Recognition of a pectinesterase by a minibinder

The target is a rosid pectinesterase, an enzyme that removes methyl esters from cell-wall pectin; the sequence used may represent one domain. Its site consists of several strands and adjoining loops, with aliphatic and aromatic side chains flanked by charged ones.

Target sequence: MLVGDGIGKTIITGSKSVGGGTTTFRSATVAAVGDGFIAQDITFRNTAGAKNHQAVALRSGSDLSVFYRCSFEGYQDTLYVHSDRQFYRECNIYGTVDFIFGNAAAVFQNCNIFARNPPNKVNTITAQGRTDANQNTGISIHNSRGFGRLGFETGPELG

Starting binder, 64 residues: MLELELDSSDDDTPIGYIYQNENGRYVLELYREKGDKEKELIKRVESSDSRDILRAFQEYQREV

Computed backbone of the complex, before any changes:
């Protein structure tokens, strides 16, 4: 279990983006790859601006991974829930477009979701693509709050 | 098992890793690219406290 000093105190930062010449997958500041990965009290950040397109703060392919009291801060594609079963509890997620996306079976509980100013005035919180019909996938958001600065807010119930 | 990959290079290989060893201690390994997919270990920090290795990584990021 990886424990930091708290949101905004332990900050792991990157700035790679598709606009900067990499791929969405490779842009991740951090990739969680060991199964059963648990993180607490950490901020994962991608500082590539909204104009730089896809820029991932954290990608998780860790089956049964848990993020507790973490912050995921970016713009487009901030949190890449790539595959397998994942749990996010009491987390903050910031982004503009598709900022929670991927093919994992991911559950968000008691989270705060912050919509930032998008380049084209349109926010999209979740996106997923499924390429294998046998995948157990889906993004479920429970007991969570949505926030935004430009008035295209949603309530906490997404899904 | 704890395993993290930190940042990736242009050739899709990470420049750093955080993991727990057999004794349950946290390890941070940081690498510099040497070209042609070769990497050199430039820093290794081991601690029983994950906050120590996370602080070490943050200090590394400030230096670059």
């Amino acid at each position: 279990m990886l424990v930091g000093d708290g949101i905004g105190k332990t900050i792991i930062t990157g700035s790679k983006s598709v606009g900067g010449g990499t791929t969405t997958f490779r842009s991740a500041t951090v990739a969680a790859v060991g199964d059963g990965f648990i993180a607490q009290d950490i901020t994962f950040r991608n500082t590539a601006g909204a104009k730089n397109h896809q820029a991932v703060a954290l990608r998780s392919g860790s089956d049964l991974s848990v993020f507790y009291r973490c912050s995921f801060e970016g713009y487009q594609d901030t949190l890449y829930v790539h595959s397998d079963r994942q749990f996010y509890r009491e987390c903050n997620i910031y982004g503009t477009v598709d900022f929670i996306f991927g093919n994992a079976a991911a559950v968000f509980q008691n989270c705060n979701i912050f919509a930032r100013n998008p380049p084209n005035k349109v926010n999209t919180i979740t996106a997923q693509g499924r390429t294998d019909a046998n995948q157990n996938t889906g993004i479920s958001i429970h007991n969570s709050r949505g926030f935004g600065r430009l008035g295209f807010e949603t309530g906490p119930e997404l899904g | 098992m704890l395993e993290l990959e930190l940042d990736s290079s242009d050739d899709d290989t990470p420049i750093g890793y955080i993991y727990q060893n057999e004794n349950g201690r946290y390890v941070l390994e940081l690498y510099r690219e040497k070209g042609d997919k070769e990497k050199e270990l430039i820093k290794r920090v081991e601690s029983s406290d994950s906050r120590d290795i996370l602080r070490a990584f943050q200090e590394y990021q400030r230096e670059v």

Every structure and effect described here comes from computational prediction, and none is measured.

At the start, the binder's first strand lies along target V30 and V33, and the following loop forms salt bridges with target K16 and R26. The binder's helix covers target L2, T10, I12 and I42. Each mutant is made from the best design so far, called the working design, and compared with it. Replacements always refer to the binder.

Relative to the starting design, L4N+D10P seems to strongly disfavor complex formation in the model. Binder L4 rests against target V30, whereas the polar N4 finds no stable partner, and P10 in the loop only grazes target S15 and G20. The binder adopts a different pose, possibly because a hydrophobic anchor is gone.

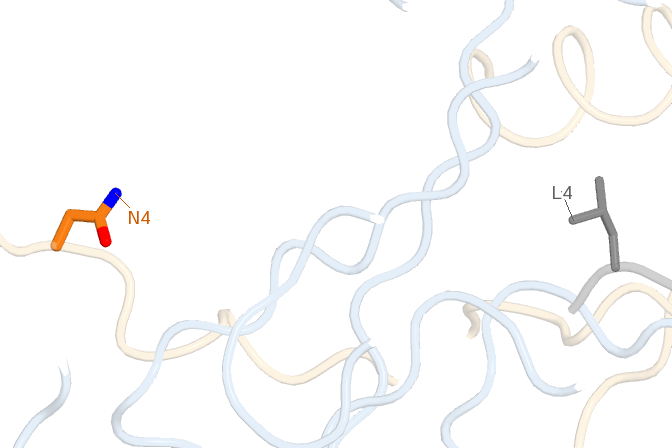
L4N, with the old binder laid onto the new pose and no target residue near enough to draw; close-ups show old side chains gray, new ones orange and target residues blue. Dashes in these pictures mark polar contacts in a single prediction; the text counts only contacts that most of the models share.

For L4T+R55K+F57M, predicted affinity declines steeply. The replacements alter the strand's contact with target V30, the helix's salt bridge to target D5 and its aromatic contact with target I12. The model cannot place this mutant reliably, so no new contacts can be read.

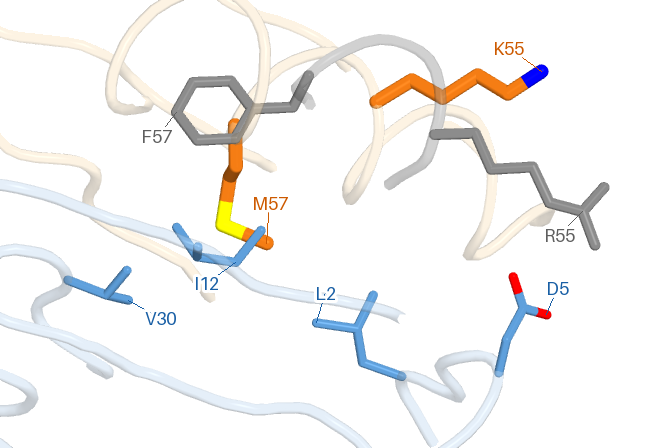
F57M and R55K with target L2, D5, I12 and V30.

Incorporating E3D+D10L+Q58E is expected to reduce affinity. Binder D3 gains backbone hydrogen bonds to target V33 and G34, and L10 meets target K16 and T22. In the helix, E58 bonds to the backbone of target I11, where Q58 bonds to that of K9. These contacts do not explain the decline.

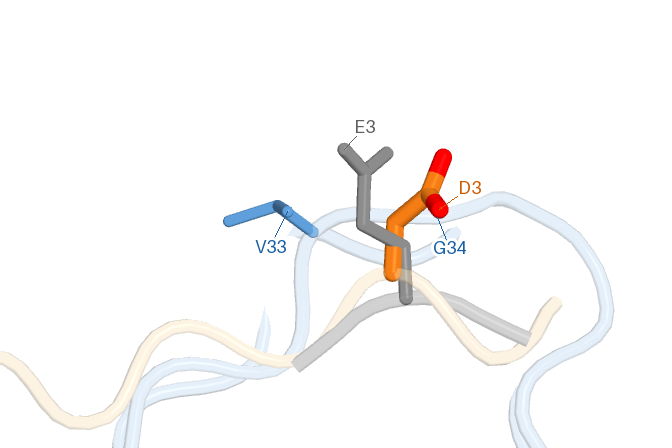
E3D with target V33 and G34.

When L2V+E5L is introduced, predicted binding is essentially unchanged. The shorter binder V2 keeps target F37 but loses target L2, while binder L5 contacts target A28 and pairs with the backbone of T29. Loss and gain along the strand may cancel, and the starting design stays.

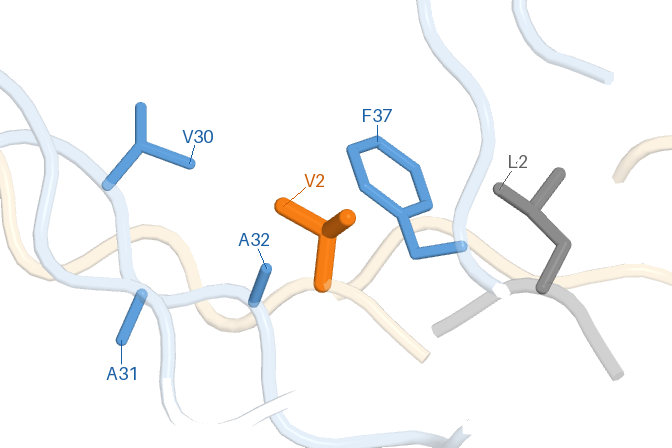
L2V with target V30, A31, A32 and F37, the old binder laid onto the new pose.

The L4K+Q61E mutant's modelled engagement with the target fades sharply. A charge replaces the leucine beside target V30, and another replaces the helix glutamine that bonds to the backbone of target T13. Either could be costly, but the placement is too uncertain to tell.

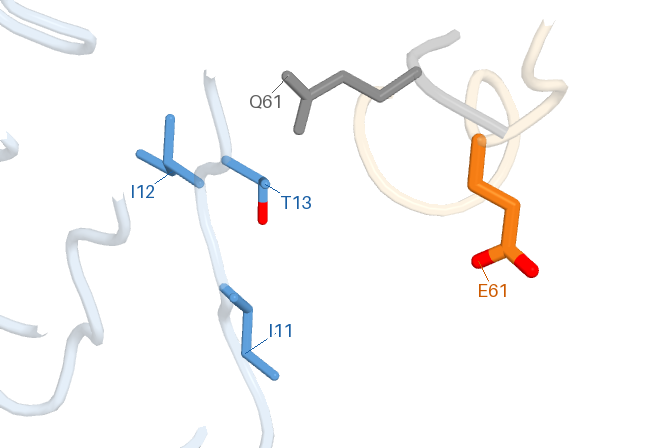
Q61E with target I11, I12 and T13, the mutant laid onto the earlier design's pose.

Relative to the starting design, E5F+I15S seems to favor complex formation in the model. Binder E5 only skims the target, whereas F5 pairs with the backbone of target T29. Position 15, in the second strand, has no lasting contact before or after. Binder D7 and S9 gain backbone hydrogen bonds to target K16, and D10 a salt bridge to target R26. A better-seated strand and loop may be responsible, although neither replacement is isolated. This mutant becomes the working design.

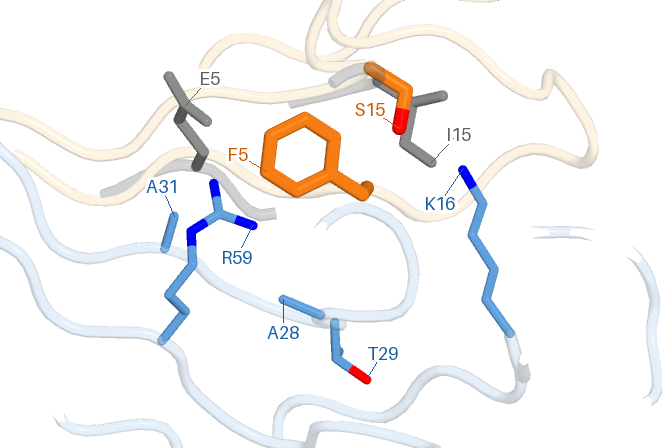
E5F and I15S with target K16, A28, T29, A31 and R59, the old binder laid onto the new pose.

For F5N+R55K+Q58L, predicted affinity declines. Binder N5 preserves the pairing with target T29 and adds a bond to the backbone of A28. However, K55 hardly reaches target D5, L58 cannot hydrogen-bond to the backbone of target K9 and I11, and binder D10 loses target R26. The lost salt bridges are a plausible cause.

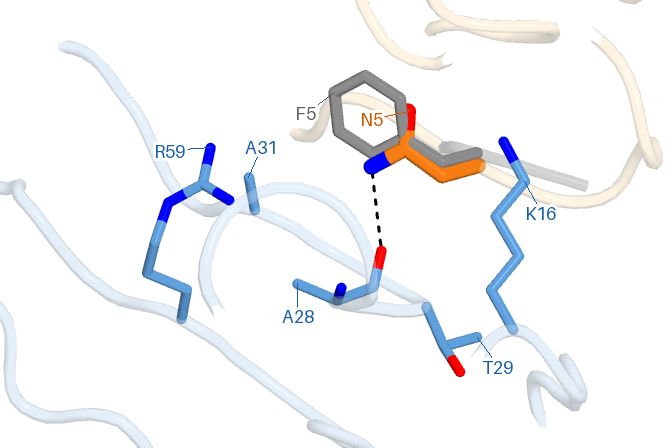
F5N with target K16, A28, T29, A31 and R59.

Incorporating F5N+R55K+Q61Y is also expected to reduce affinity. Binder N5 behaves as before, K55 has no persistent partner, and Y61 gives up the hydrogen bond to target T13. Lysine again fails to reproduce the salt bridge to target D5, suggesting that arginine's reach and forked head matter here.

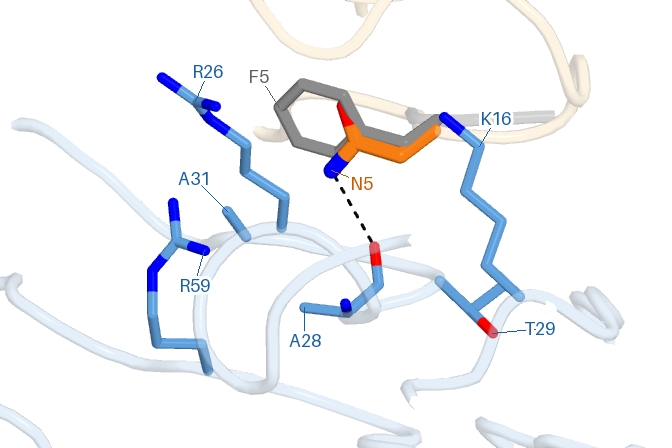
F5N with target K16, R26, A28, T29, A31 and R59.

When K39R+L54F is introduced, predicted binding stays about the same. Position 39, in the fourth strand, remains off the interface. Binder F54 keeps the leucine's contacts with target L2, T10 and I42 and adds V3, G4 and I12, but binder M1 and Y26 lose contacts. The ring evidently fits, without a net gain, and neither replacement is kept.

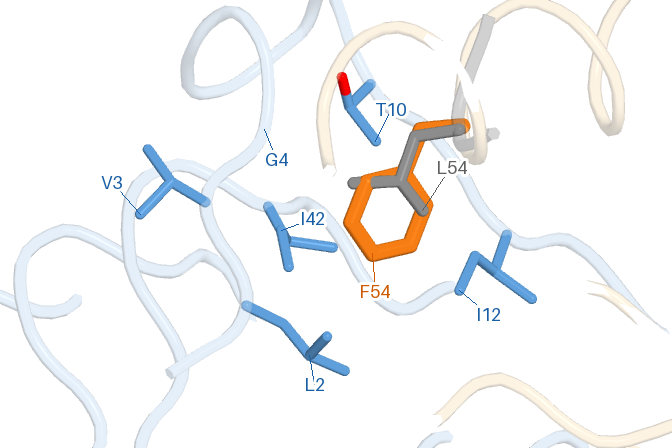
L54F with target L2, V3, G4, T10, I12 and I42.

The L4V+L54D mutant's modelled engagement falls off sharply. The shorter binder V4 scarcely reaches target V30, and D54 abandons target L2, T10 and I42 for I11. The pose shifts, and the loop loses bonds to target K16 and R26. Burying a carboxylate in this largely nonpolar patch is probably unfavorable.

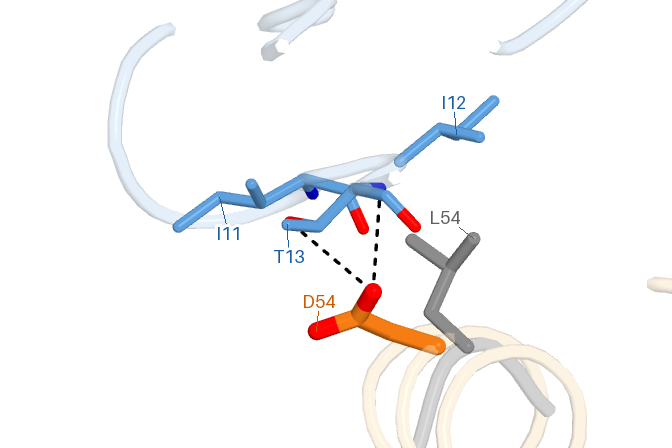
L54D with target I11, I12 and T13, the old binder laid onto the new pose.

Relative to the working design, F5Y+D10L+R51M seems to disfavor complex formation in the model. Binder Y5 retains the pairing with target T29, and M51 in the helix moves from target V3 to G4 and D5. Binder L10 cannot keep the aspartate's bonds to target T22 and R26. Although binder D11 takes up a salt bridge with R26, the loop loses its backbone bonds to target K16, which may contribute.

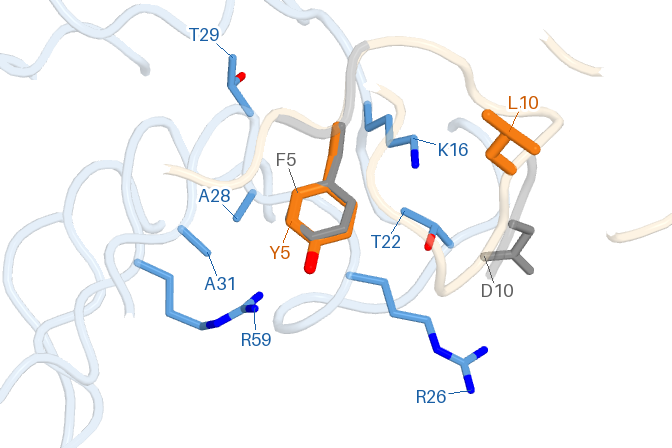
F5Y and D10L with target K16, T22, R26, A28, T29, A31 and R59.

For F57I+Q58Y, predicted affinity declines. Binder I57 still meets target I12, but Y58 keeps none of the glutamine's contacts with target K9, T10 and I11, and the loop loses bonds as well. A rigid ring may fit poorly at position 58.

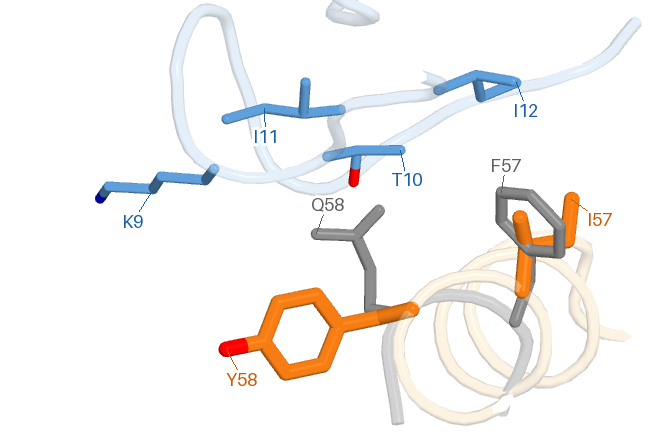
Q58Y and F57I with target K9, T10, I11 and I12.

Incorporating D10L+L54P is expected to reduce affinity greatly. Binder L10 forfeits target T22 and R26, while P54 keeps target L2 and T10 but loses I42. Proline lacks a backbone NH and probably distorts the helix where it covers the target.

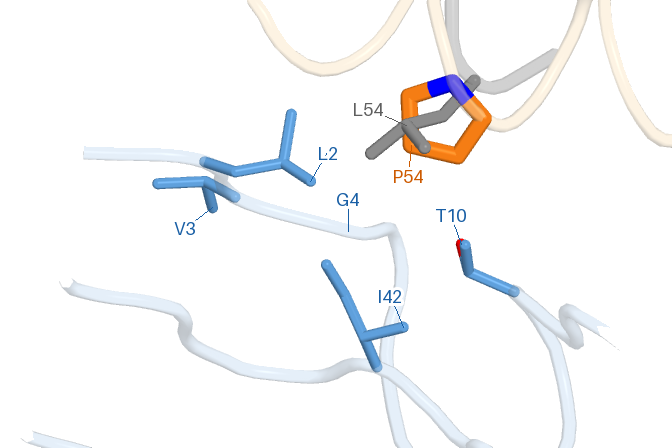
L54P with target L2, V3, G4, T10 and I42.

When L54F+F57Y+Q58M is introduced, predicted binding improves. Binder F54 again spreads across the nonpolar patch. Y57 stays against target I12 and bonds to the backbone of T13, a bond that binder Q61 loses. The flexible M58 lies along target T10 and I11 without the glutamine's hydrogen bonds. Since L54F gives no gain alongside K39R, the benefit may come from its neighbors or from the combination. All three enter the working design.

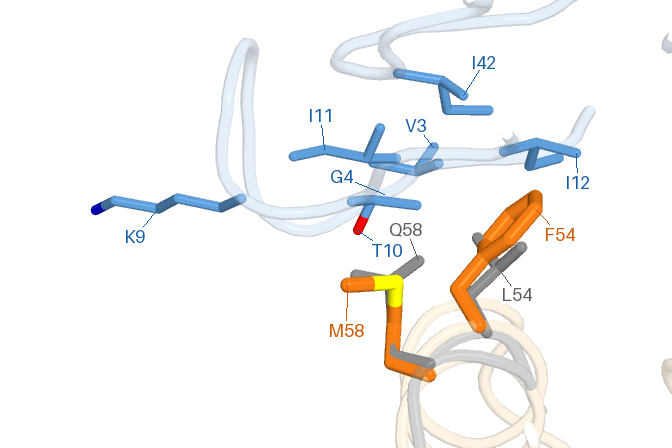
L54F and Q58M with target V3, G4, K9, T10, I11, I12 and I42.

The M1E+L4I+D10S mutant's modelled engagement fades. Binder E1 keeps the methionine's contacts with target V33, but I4 loses target I12 and only brushes V30. S10 drops target T22 and R26, and binder D7 turns from target K16 to S15. Even leucine's branched isomer appears a poor substitute at position 4, though the loop changes could also account for the result.

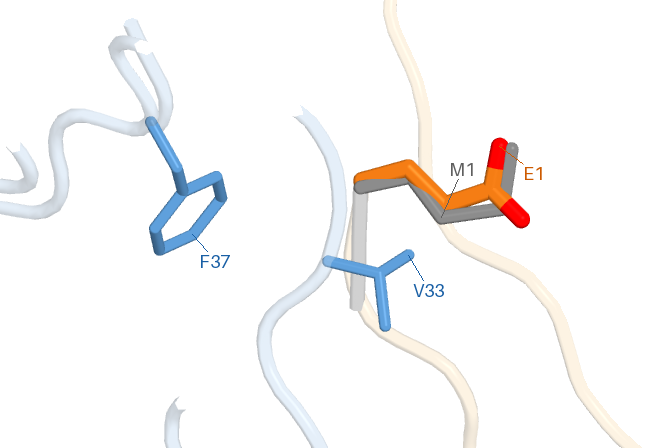
M1E with target V33 and F37.

Relative to the working design, Q20E+V64L seems to favor complex formation in the model. In the second strand, binder Q20 only skims target M1, whereas E20 hydrogen-bonds to its backbone. Position 64 stays clear of the target. Binder F5, L6 and D7 gain contacts while M1, L2 and L4 lose some, so the new bond is a plausible but unproven cause. Both replacements are kept.

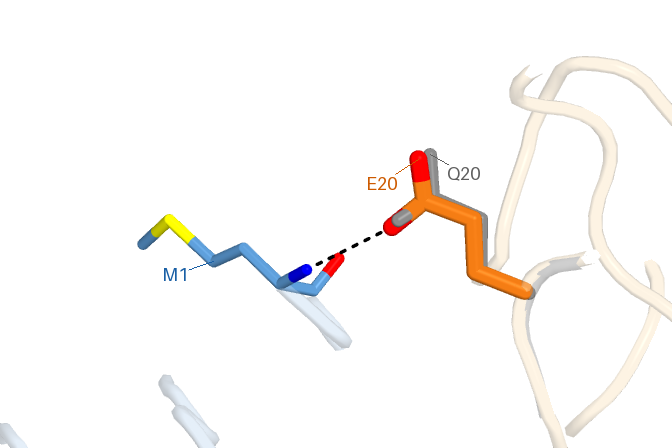
Q20E with target M1.

The best design overall carries E5F+I15S+Q20E+L54F+F57Y+Q58M+V64L. Its predicted binding is far better than that of the starting design, and its interface is modelled with confidence.

Final binder: MLELFLDSSDDDTPSGYIYENENGRYVLELYREKGDKEKELIKRVESSDSRDIFRAYMEYQREL

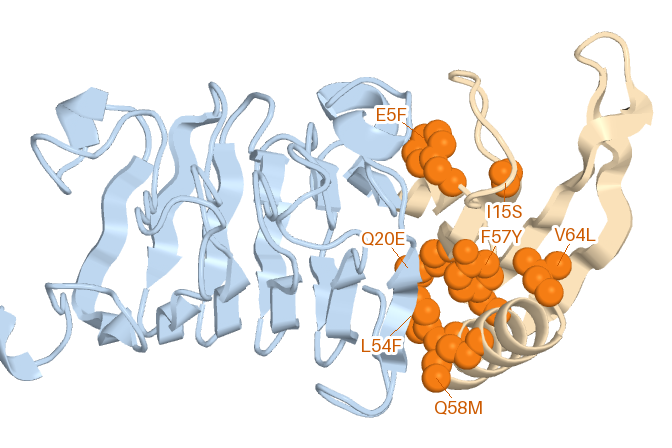
The final complex, with the target pale blue, the binder pale orange and side chains that differ from the start as orange spheres.

The predictions favor a binder whose first strand pairs with the backbone of target T29, A31 and V33, with a hydrophobic residue at position 2 against target F37, leucine at 4 against target V30, and phenylalanine at 5. They favor an acidic loop near target K16 and R26. Every mutant that replaces binder D10 fares worse, although D12 supplies the final salt bridge to R26. Binder E20 and Y26 bond to the backbone of target M1.

On the helix, the predictions favor leucine or phenylalanine at 54 over target L2, T10 and I42, arginine at 55 for target D5, an aromatic residue at 57, methionine or glutamine at 58 along target T10 and I11, and glutamine at 61 for target T13. They argue against polar or β-branched residues at 4, aspartate or proline at 54, lysine at 55 and tyrosine at 58. Because the replacements come in groups, each of these preferences remains an inference.